# Mutating a nanobody against a Streblomastix condensin domain

The surface this nanobody covers is mostly helical, with leucines and isoleucines set among polar and charged side chains, and a few loop residues completing the site. It belongs to the condensin complex subunit 1 C-terminal domain-containing protein of Streblomastix strix, and the sequence here may be just one domain of that protein.

Target sequence: MKECNGLDSIMTLFNANINKESKDLAAISLSHLYRGQEIKDKSHKEIIAYLKTLINDPNEQIKESAKNGLQDLAGNSINKAEIEADGFAIPK

Starting nanobody: QVQLQESGGGLVQAGESLRLSCAASGGTSRLLLMGWFRQAPGKEREFVASIVILIELTYAMDFVKGRFTISRDNSKNTLYLQMNSLKPEDTAVYYCAAAKALGSFDDPGRYDYWGQGTQVTVSS

Backbone model:
């Protein structure tokens, strides 16, 4: 089992919206933390919606990282359904 | 391109400590993730810990909880693994790894660059 040191800090960083770079990395990191599991935080829809905006990001590192994050989340059927709700195709 | 060089391995007694270092050098690549893996004889390469660089978020496996600490010195571009309370089952070759994109931090296939490894041997 994996343990994340600083989980509260990641969620805080995402919600603080200090700058785009930190928010992007926080959202992507949360997707990997919850890999294969339902995101249980009240912000789960917001995190998923934000990740979807990143799959076309002009920064190739962010774009690829966001695609990886959505793929990881989709290992859980509840997360997958949320990601695909409006016909969104998970990149592969 | 990016090169990773591990150091700090060796032979120690159970209960002792070691600090591994990984010096990163190379071209113009920007790294987002660095981490440590280990491989004991006859076993698959195993994730130990990683750090998301710009936000310094860390991940570690439960088997090292409270004993190993990952950290990074930005001024030296060096990744560390402080290993305390070492046990014989920690005996392995330890590898430094790095990636340009975030991915499943425990999947070696998501890491782009690898060091040559440093041997850690813990005797009882």
């Amino acid at each position: 089992m994996k343990e994340c040191n600083g989980l509260d800090s990641i969620m805080t960083l995402f919600n603080a919206n200090i700058n785009k770079e930190s928010k992007d990395l926080a959202a992507i990191s949360l997707s990997h933390l919850y890999r294969g599991q339902e995101i249980k935080d009240k912000s789960h829809k917001e995190i998923i919606a934000y990740l979807k905006t990143l799959i076309n990001d002009p920064n190739e590192q962010i774009k690829e990282s966001a695609k990886n994050g959505l793929q990881d989340l989709a290992g859980n059927s509840i997360n997958k359904a949320e990601i695909e709700a409006d016909g969104f195709a998970i990149p592969k | 391109q990016v090169q990773l060089q591990e150091s700090g391995g060796g032979l120690v007694q159970a209960g002792e400590s070691l600090r591994l270092s990984c010096a990163a050098s190379g071209g113009t690549s920007r790294l987002l993730l660095m981490g440590w893996f280990r491989q004991a004889p006859g076993k698959e390469r195993e994730f130990v810990a990683s750090i998301v660089i710009l936000i310094e978020l860390t991940y570690a496996m439960d088997f090292v909880k409270g004993r190993f600490t990952i950290s990074r010195d930005n001024s030296k571009n060096t990744l560390y693994l402080q290993m305390n309370s070492l046990k014989p089952e920690d005996t392995a070759v330890y590898y430094c790894a790095a990636a340009k994109a975030l991915g499943s931090f425990d999947d070696p296939g998501r890491y782009d660059y690898w060091g040559q490894g440093t041997q850690v041997t813990v005797s009882s």

Every structure and outcome below is a prediction, and none rests on a binding measurement. Residues are numbered sequentially along each chain, without an antibody numbering scheme. Each variant is built on and compared with the baseline, meaning the best design so far.

## L32G

Replacing L32 in CDR1 with glycine puts the variant far behind in the prediction. The leucine rests against target L25 and Q61, and without it no reliable binding pose emerges. Glycine both removes that packing and loosens the backbone, and either could be responsible.

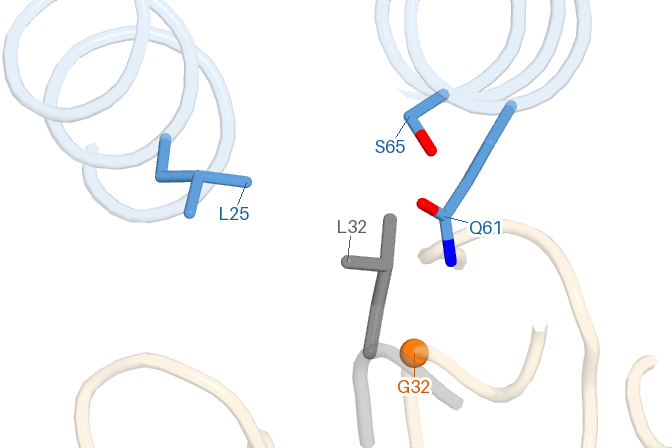
L32G beside target L25, Q61 and S65, with the old side chain in gray, the new residue in orange and target residues in blue. Dashes in these pictures mark polar contacts in a single prediction; a bond that most other predictions lack is treated as absent in the text.

## S104D

S104D, in CDR3, also comes out far behind. The serine hydrogen bonds to target D72, whereas the variant has no convincing placement on the target. Aspartate would put one negative charge beside another, so repulsion is a plausible cause.

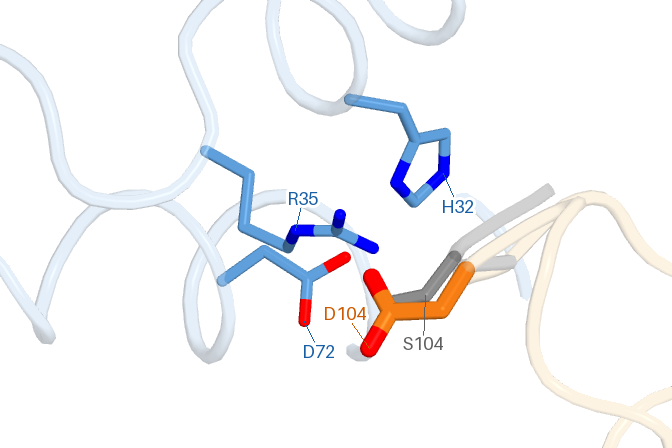
S104D with target H32, R35 and D72.

## L102W/S104D

Combining L102W with S104D in CDR3 leaves the design far behind the baseline. Binder L102 normally touches target I28 and S65, while its backbone hydrogen bonds to target S65 and N68. The variant yields no dependable complex, but S104D does that alone, so we learn little about tryptophan.

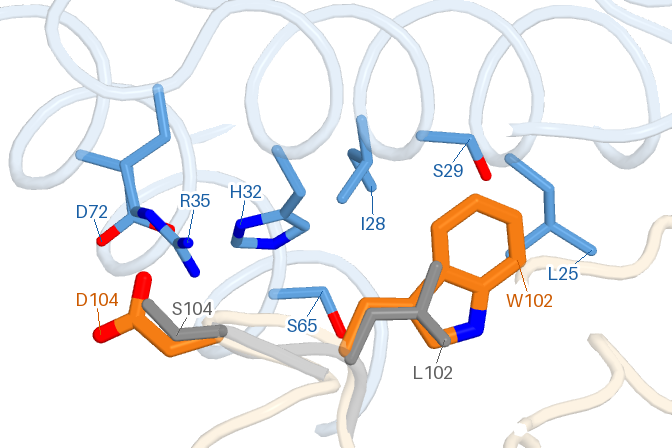
L102W/S104D laid onto the earlier pose, near target I28, H32, S65 and D72.

## I55V

With I55V in CDR2, the design falls behind. Isoleucine reaches target L13, S22 and L25. Valine, one carbon shorter, keeps L25 and picks up target I10 but loses the other two. The longer side chain seems to fill this largely hydrophobic patch better.

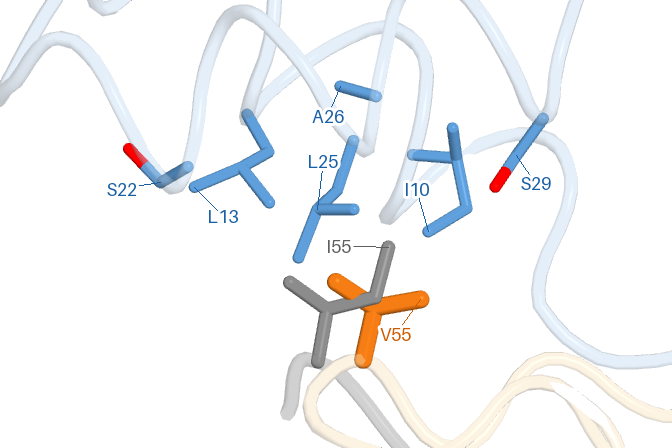
I55V among target I10, L13, S22 and L25.

## L32I

The CDR1 mutation L32I comes out behind in the prediction. Isoleucine still meets target L25 but no longer Q61. Elsewhere, binder L102 stops packing against target S65, and binder S104 gains contact with target R35. Leucine and isoleucine are the same size, which suggests that the position of the branch matters here.

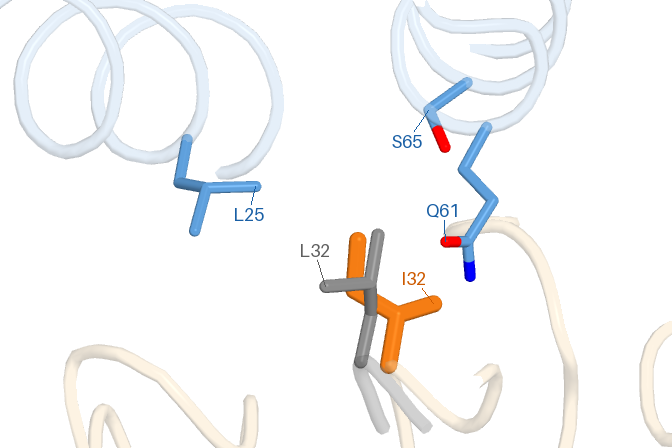
L32I with target L25, Q61 and S65.

## L57M

L57M in CDR2 finishes about level with the baseline and is not carried forward. Methionine preserves leucine's contacts with target C4 and I10 and adds target S29, while binder S104 gains target R35. A flexible hydrophobic chain appears acceptable here, although the extra contacts bring no clear advantage.

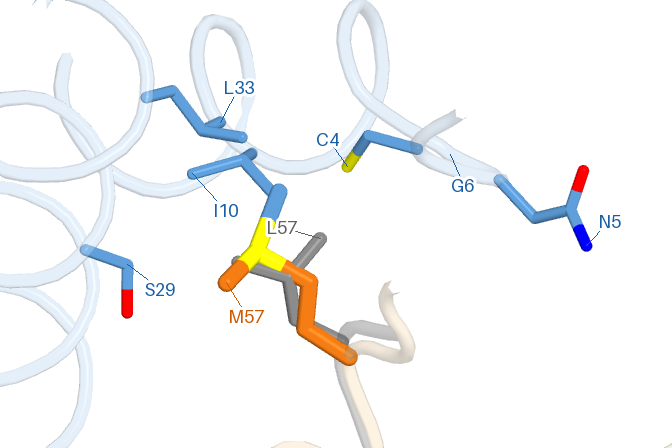
L57M near target C4, I10 and S29.

## A101W/D106Q

Together, the CDR3 mutations A101W and D106Q land far behind. In the baseline, A101 lies against target E64, and D106 forms salt bridges with target K2 and R35. The variant cannot be placed with confidence. Tryptophan may crowd the helix, and neutral glutamine cannot form salt bridges, but the two effects are not separated.

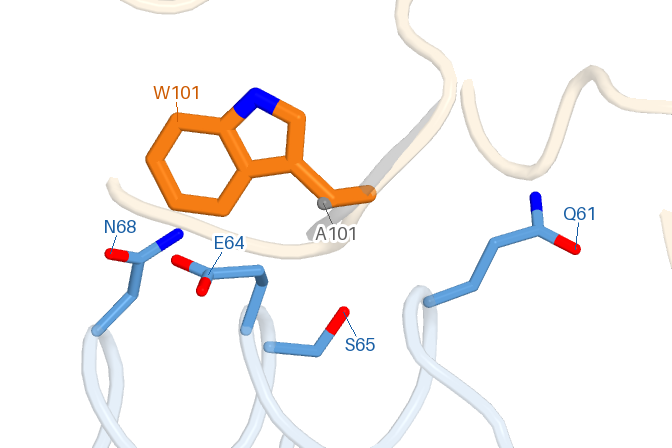
A101W laid onto the earlier pose, beside target Q61, E64, S65 and N68.

## L102P/G103A

The prediction puts L102P/G103A, at neighboring CDR3 positions, far behind. Binder L102 uses both side chain and backbone to engage the target, while G103 only grazes target H32, N68 and D72. No trustworthy pose remains after the change. Proline restricts the backbone and removes its amide hydrogen, and alanine disfavors some turns open to glycine, so either might distort the loop.

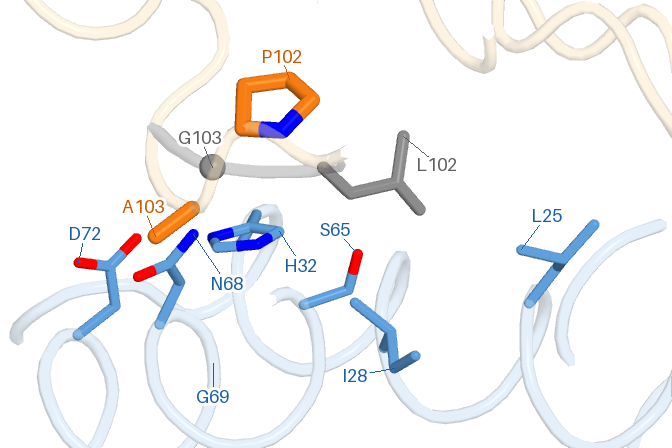
L102P/G103A laid onto the earlier pose, with target I28, H32, S65, N68 and D72.

## A101V

A101V in CDR3 comes out ahead and joins the baseline. Valine keeps alanine's contact with target E64 and extends to target S65, and binder F105 now also meets target S29. The two added methyl groups probably give a closer fit against the helix without demanding much room.

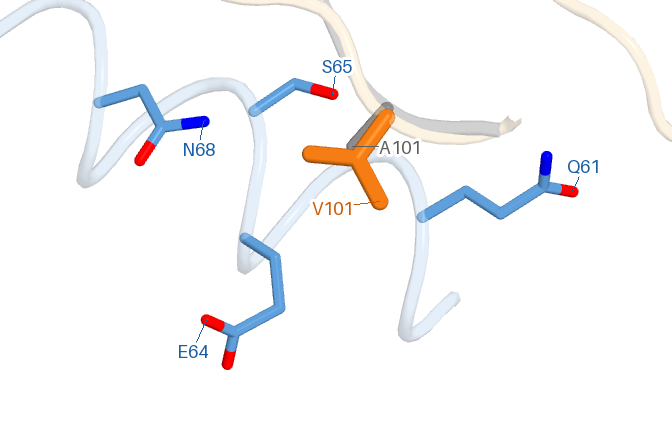
A101V beside target Q61, E64, S65 and N68.

## S104P

Against the updated baseline, S104P in CDR3 falls behind. Proline trades the hydrogen bond to target D72 for packing against target H32 and R35. Binder L102 gains a backbone hydrogen bond to H32 but loses its packing with target S65. Farther away, backbone hydrogen bonds from binder T58 and A60 to target N5 and E3 disappear. The new contacts apparently do not repay these losses.

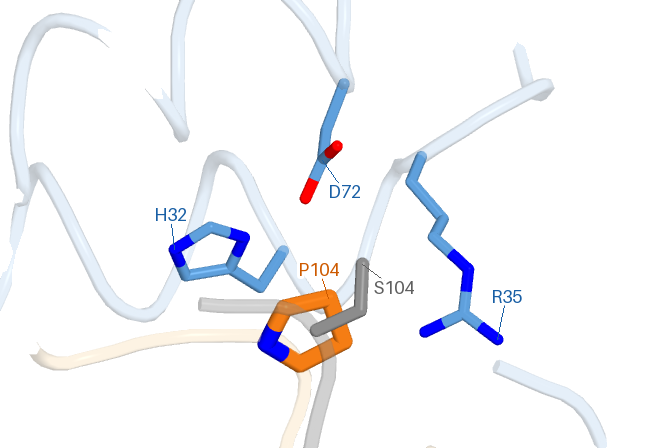
S104P with target H32, R35 and D72.

## I55Y

I55Y sends the design far behind in the prediction. Where this CDR2 isoleucine nestles against target L13, S22 and L25, tyrosine merely brushes target E21. The backbone hydrogen bond between binder A60 and target E3 also goes. The ring is probably too large for the patch, and alongside I55V this suggests a narrow size preference.

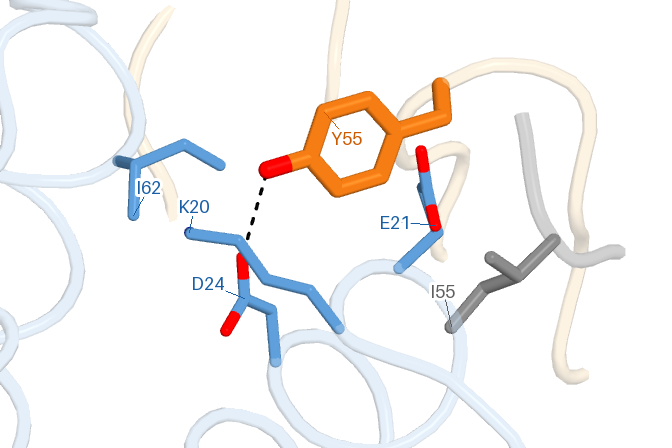
I55Y with the old binder laid onto the new pose, near target K20, E21, D24 and I62.

## T58V/R110K

T58V in CDR2 and R110K in CDR3 come out ahead as a pair, and both enter the baseline alongside A101V. The contacts do not readily explain why. V58 loses threonine's backbone hydrogen bond to target N5 and hardly reaches target C4. K110 has no persistent partner, whereas arginine hydrogen bonds to target N68 and forms a salt bridge with target D72.

Binder F105 does gain hydrophobic contact with target L33, but packing is lost between binder K65 and target E3, and between binder L102 and target S65. Neither mutation is tested alone, so neither can take the credit.

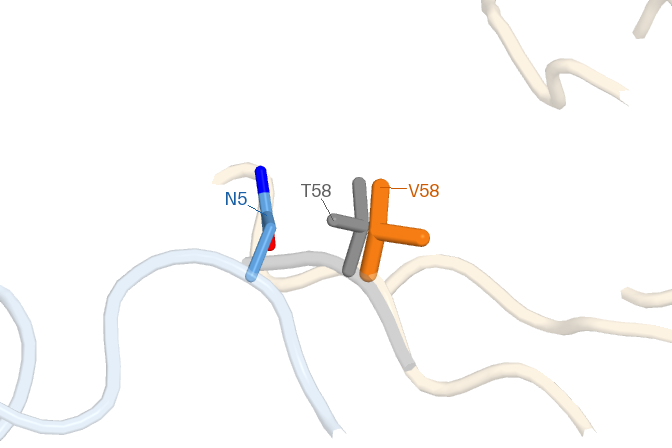
T58V beside target N5.

## L102K

The CDR3 variant L102K trails far behind. Leucine sits against target I28, with backbone hydrogen bonds to target S65 and N68, while lysine leaves the nanobody without a credible pose. Since lysine can offer the same backbone groups, the likelier problem is a charged side chain at a hydrophobic contact.

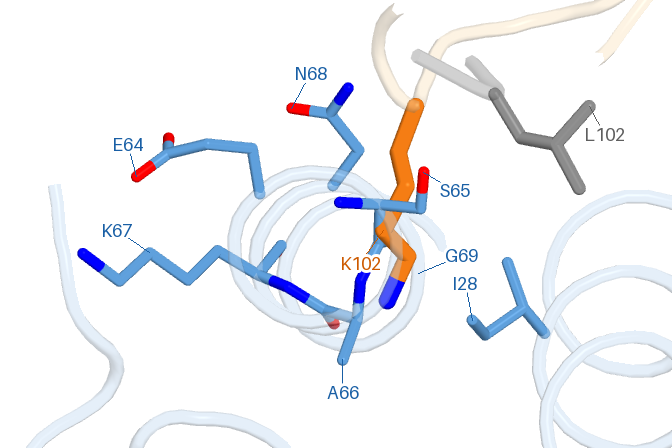
L102K laid onto the earlier pose, among target I28, E64, S65 and N68.

## G103L/S104V

Making G103L and S104V together in CDR3 drops the design far behind. The baseline glycine skims target H32 and N68, and the serine bonds to target D72. No well-defined complex is predicted for the variant. Leucine may not fit where glycine does, and valine lacks serine's hydroxyl, so either or both could be at fault.

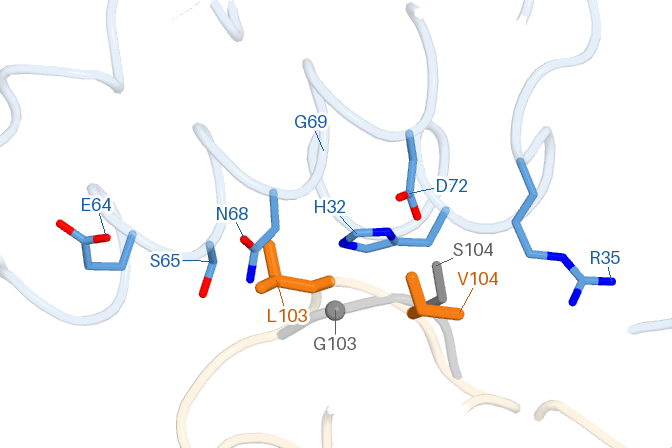
G103L/S104V laid onto the earlier pose, near target H32, R35, N68 and D72.

## S104N

S104N comes out behind the baseline. Although asparagine can donate hydrogen bonds, here it leans on target R35 and gives up serine's bond to target D72. Binder F105 shifts from target S29 and L33 to K2, and binder L32 loses target Q61, while framework residues D62 and K65 regain target M1 and E3. Polarity alone seems insufficient at this CDR3 position, where serine's short reach may be what suits D72.

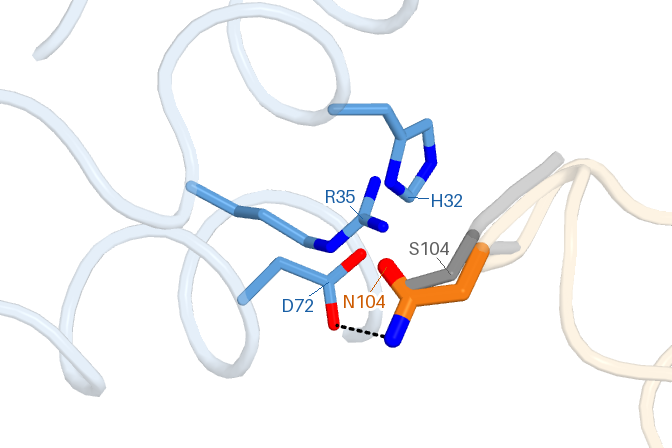
S104N with target H32, R35 and D72.

## R30Y

In CDR1, R30Y ends up behind in the prediction. The backbone hydrogen bond to target Q61 survives, but the salt bridge that arginine makes with target E21 in this baseline is gone. Elsewhere, binder Y59 bonds to the backbone of target S29, binder F105 loses S29, and binder F105 and D106 gain packing with target K2. The missing charge pair is the simplest explanation.

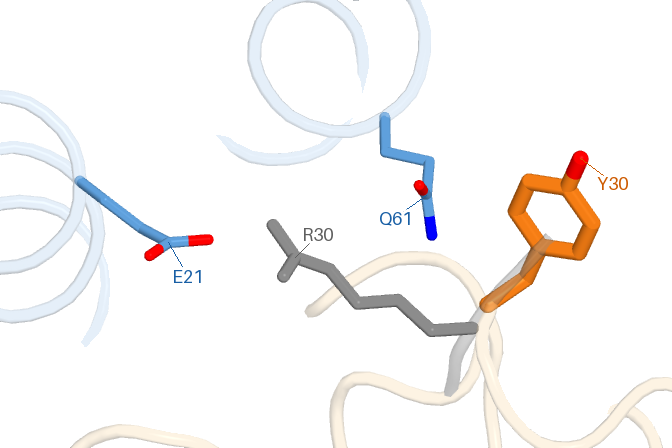
R30Y beside target E21 and Q61.

## L57V/S104P

Pairing L57V in CDR2 with S104P in CDR3 puts the variant behind. Valine retains leucine's contact with target I10. Proline touches target H32, R35 and D72 but cannot supply serine's hydrogen bond, and binder L32 loses target Q61. S104P also trails on its own in an earlier baseline, so valine need not be the cause.

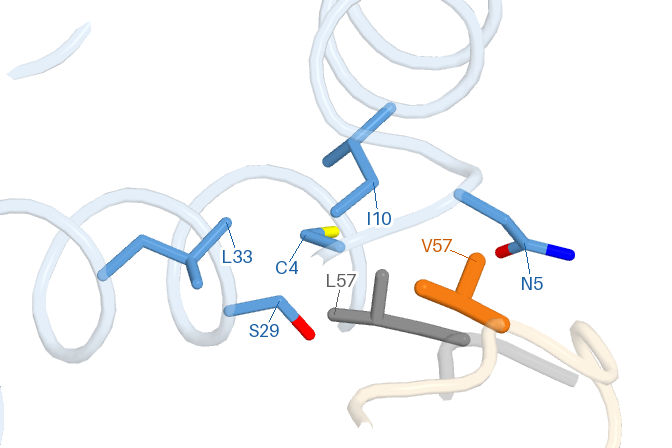
L57V near target C4, I10, S29 and L33.

## A101V/T58V/R110K

The best design overall carries A101V, T58V and R110K. It comes out far ahead of the starting nanobody in the prediction, with moderate confidence in the modelled interface.

Final nanobody: QVQLQESGGGLVQAGESLRLSCAASGGTSRLLLMGWFRQAPGKEREFVASIVILIELVYAMDFVKGRFTISRDNSKNTLYLQMNSLKPEDTAVYYCAAAKVLGSFDDPGKYDYWGQGTQVTVSS

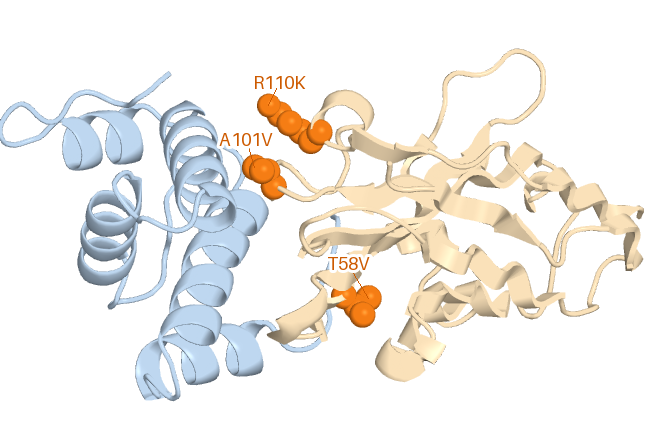
The whole final complex, with the target in pale blue, the binder in pale orange and the side chains of T58V, A101V and R110K as orange spheres.

## What this target wants from a binder

The predictions favor closely fitted aliphatic side chains on the hydrophobic parts of the helices: binder L32, L54 and I55 around target L25, binder L57 on target I10, and binder L102 on target I28. Shape appears to matter at binder positions 32 and 55, while position 57 tolerates methionine. Valine is preferred to alanine at binder position 101, against target E64 and S65. Binder Y59 and F105 add aromatic packing around target L33, although they, like L54, are never varied.

Among polar contacts, the predictions favor serine at binder position 104 for target D72 and arginine at position 30 for target E21. The best design also keeps the salt bridge from binder D106 to target R35, and backbone hydrogen bonds to target Q61, S65 and N68. Binder V58 and K110 are favored together, for reasons that remain unclear.

On the binder, the predictions argue against glycine or isoleucine at 32, valine or tyrosine at 55, lysine at 102 and any tested replacement for S104, especially an acid facing target D72. Tryptophan at 101, proline at 102, larger residues at 103 and loss of the charge at 106 also call for caution, though each is seen only alongside another mutation.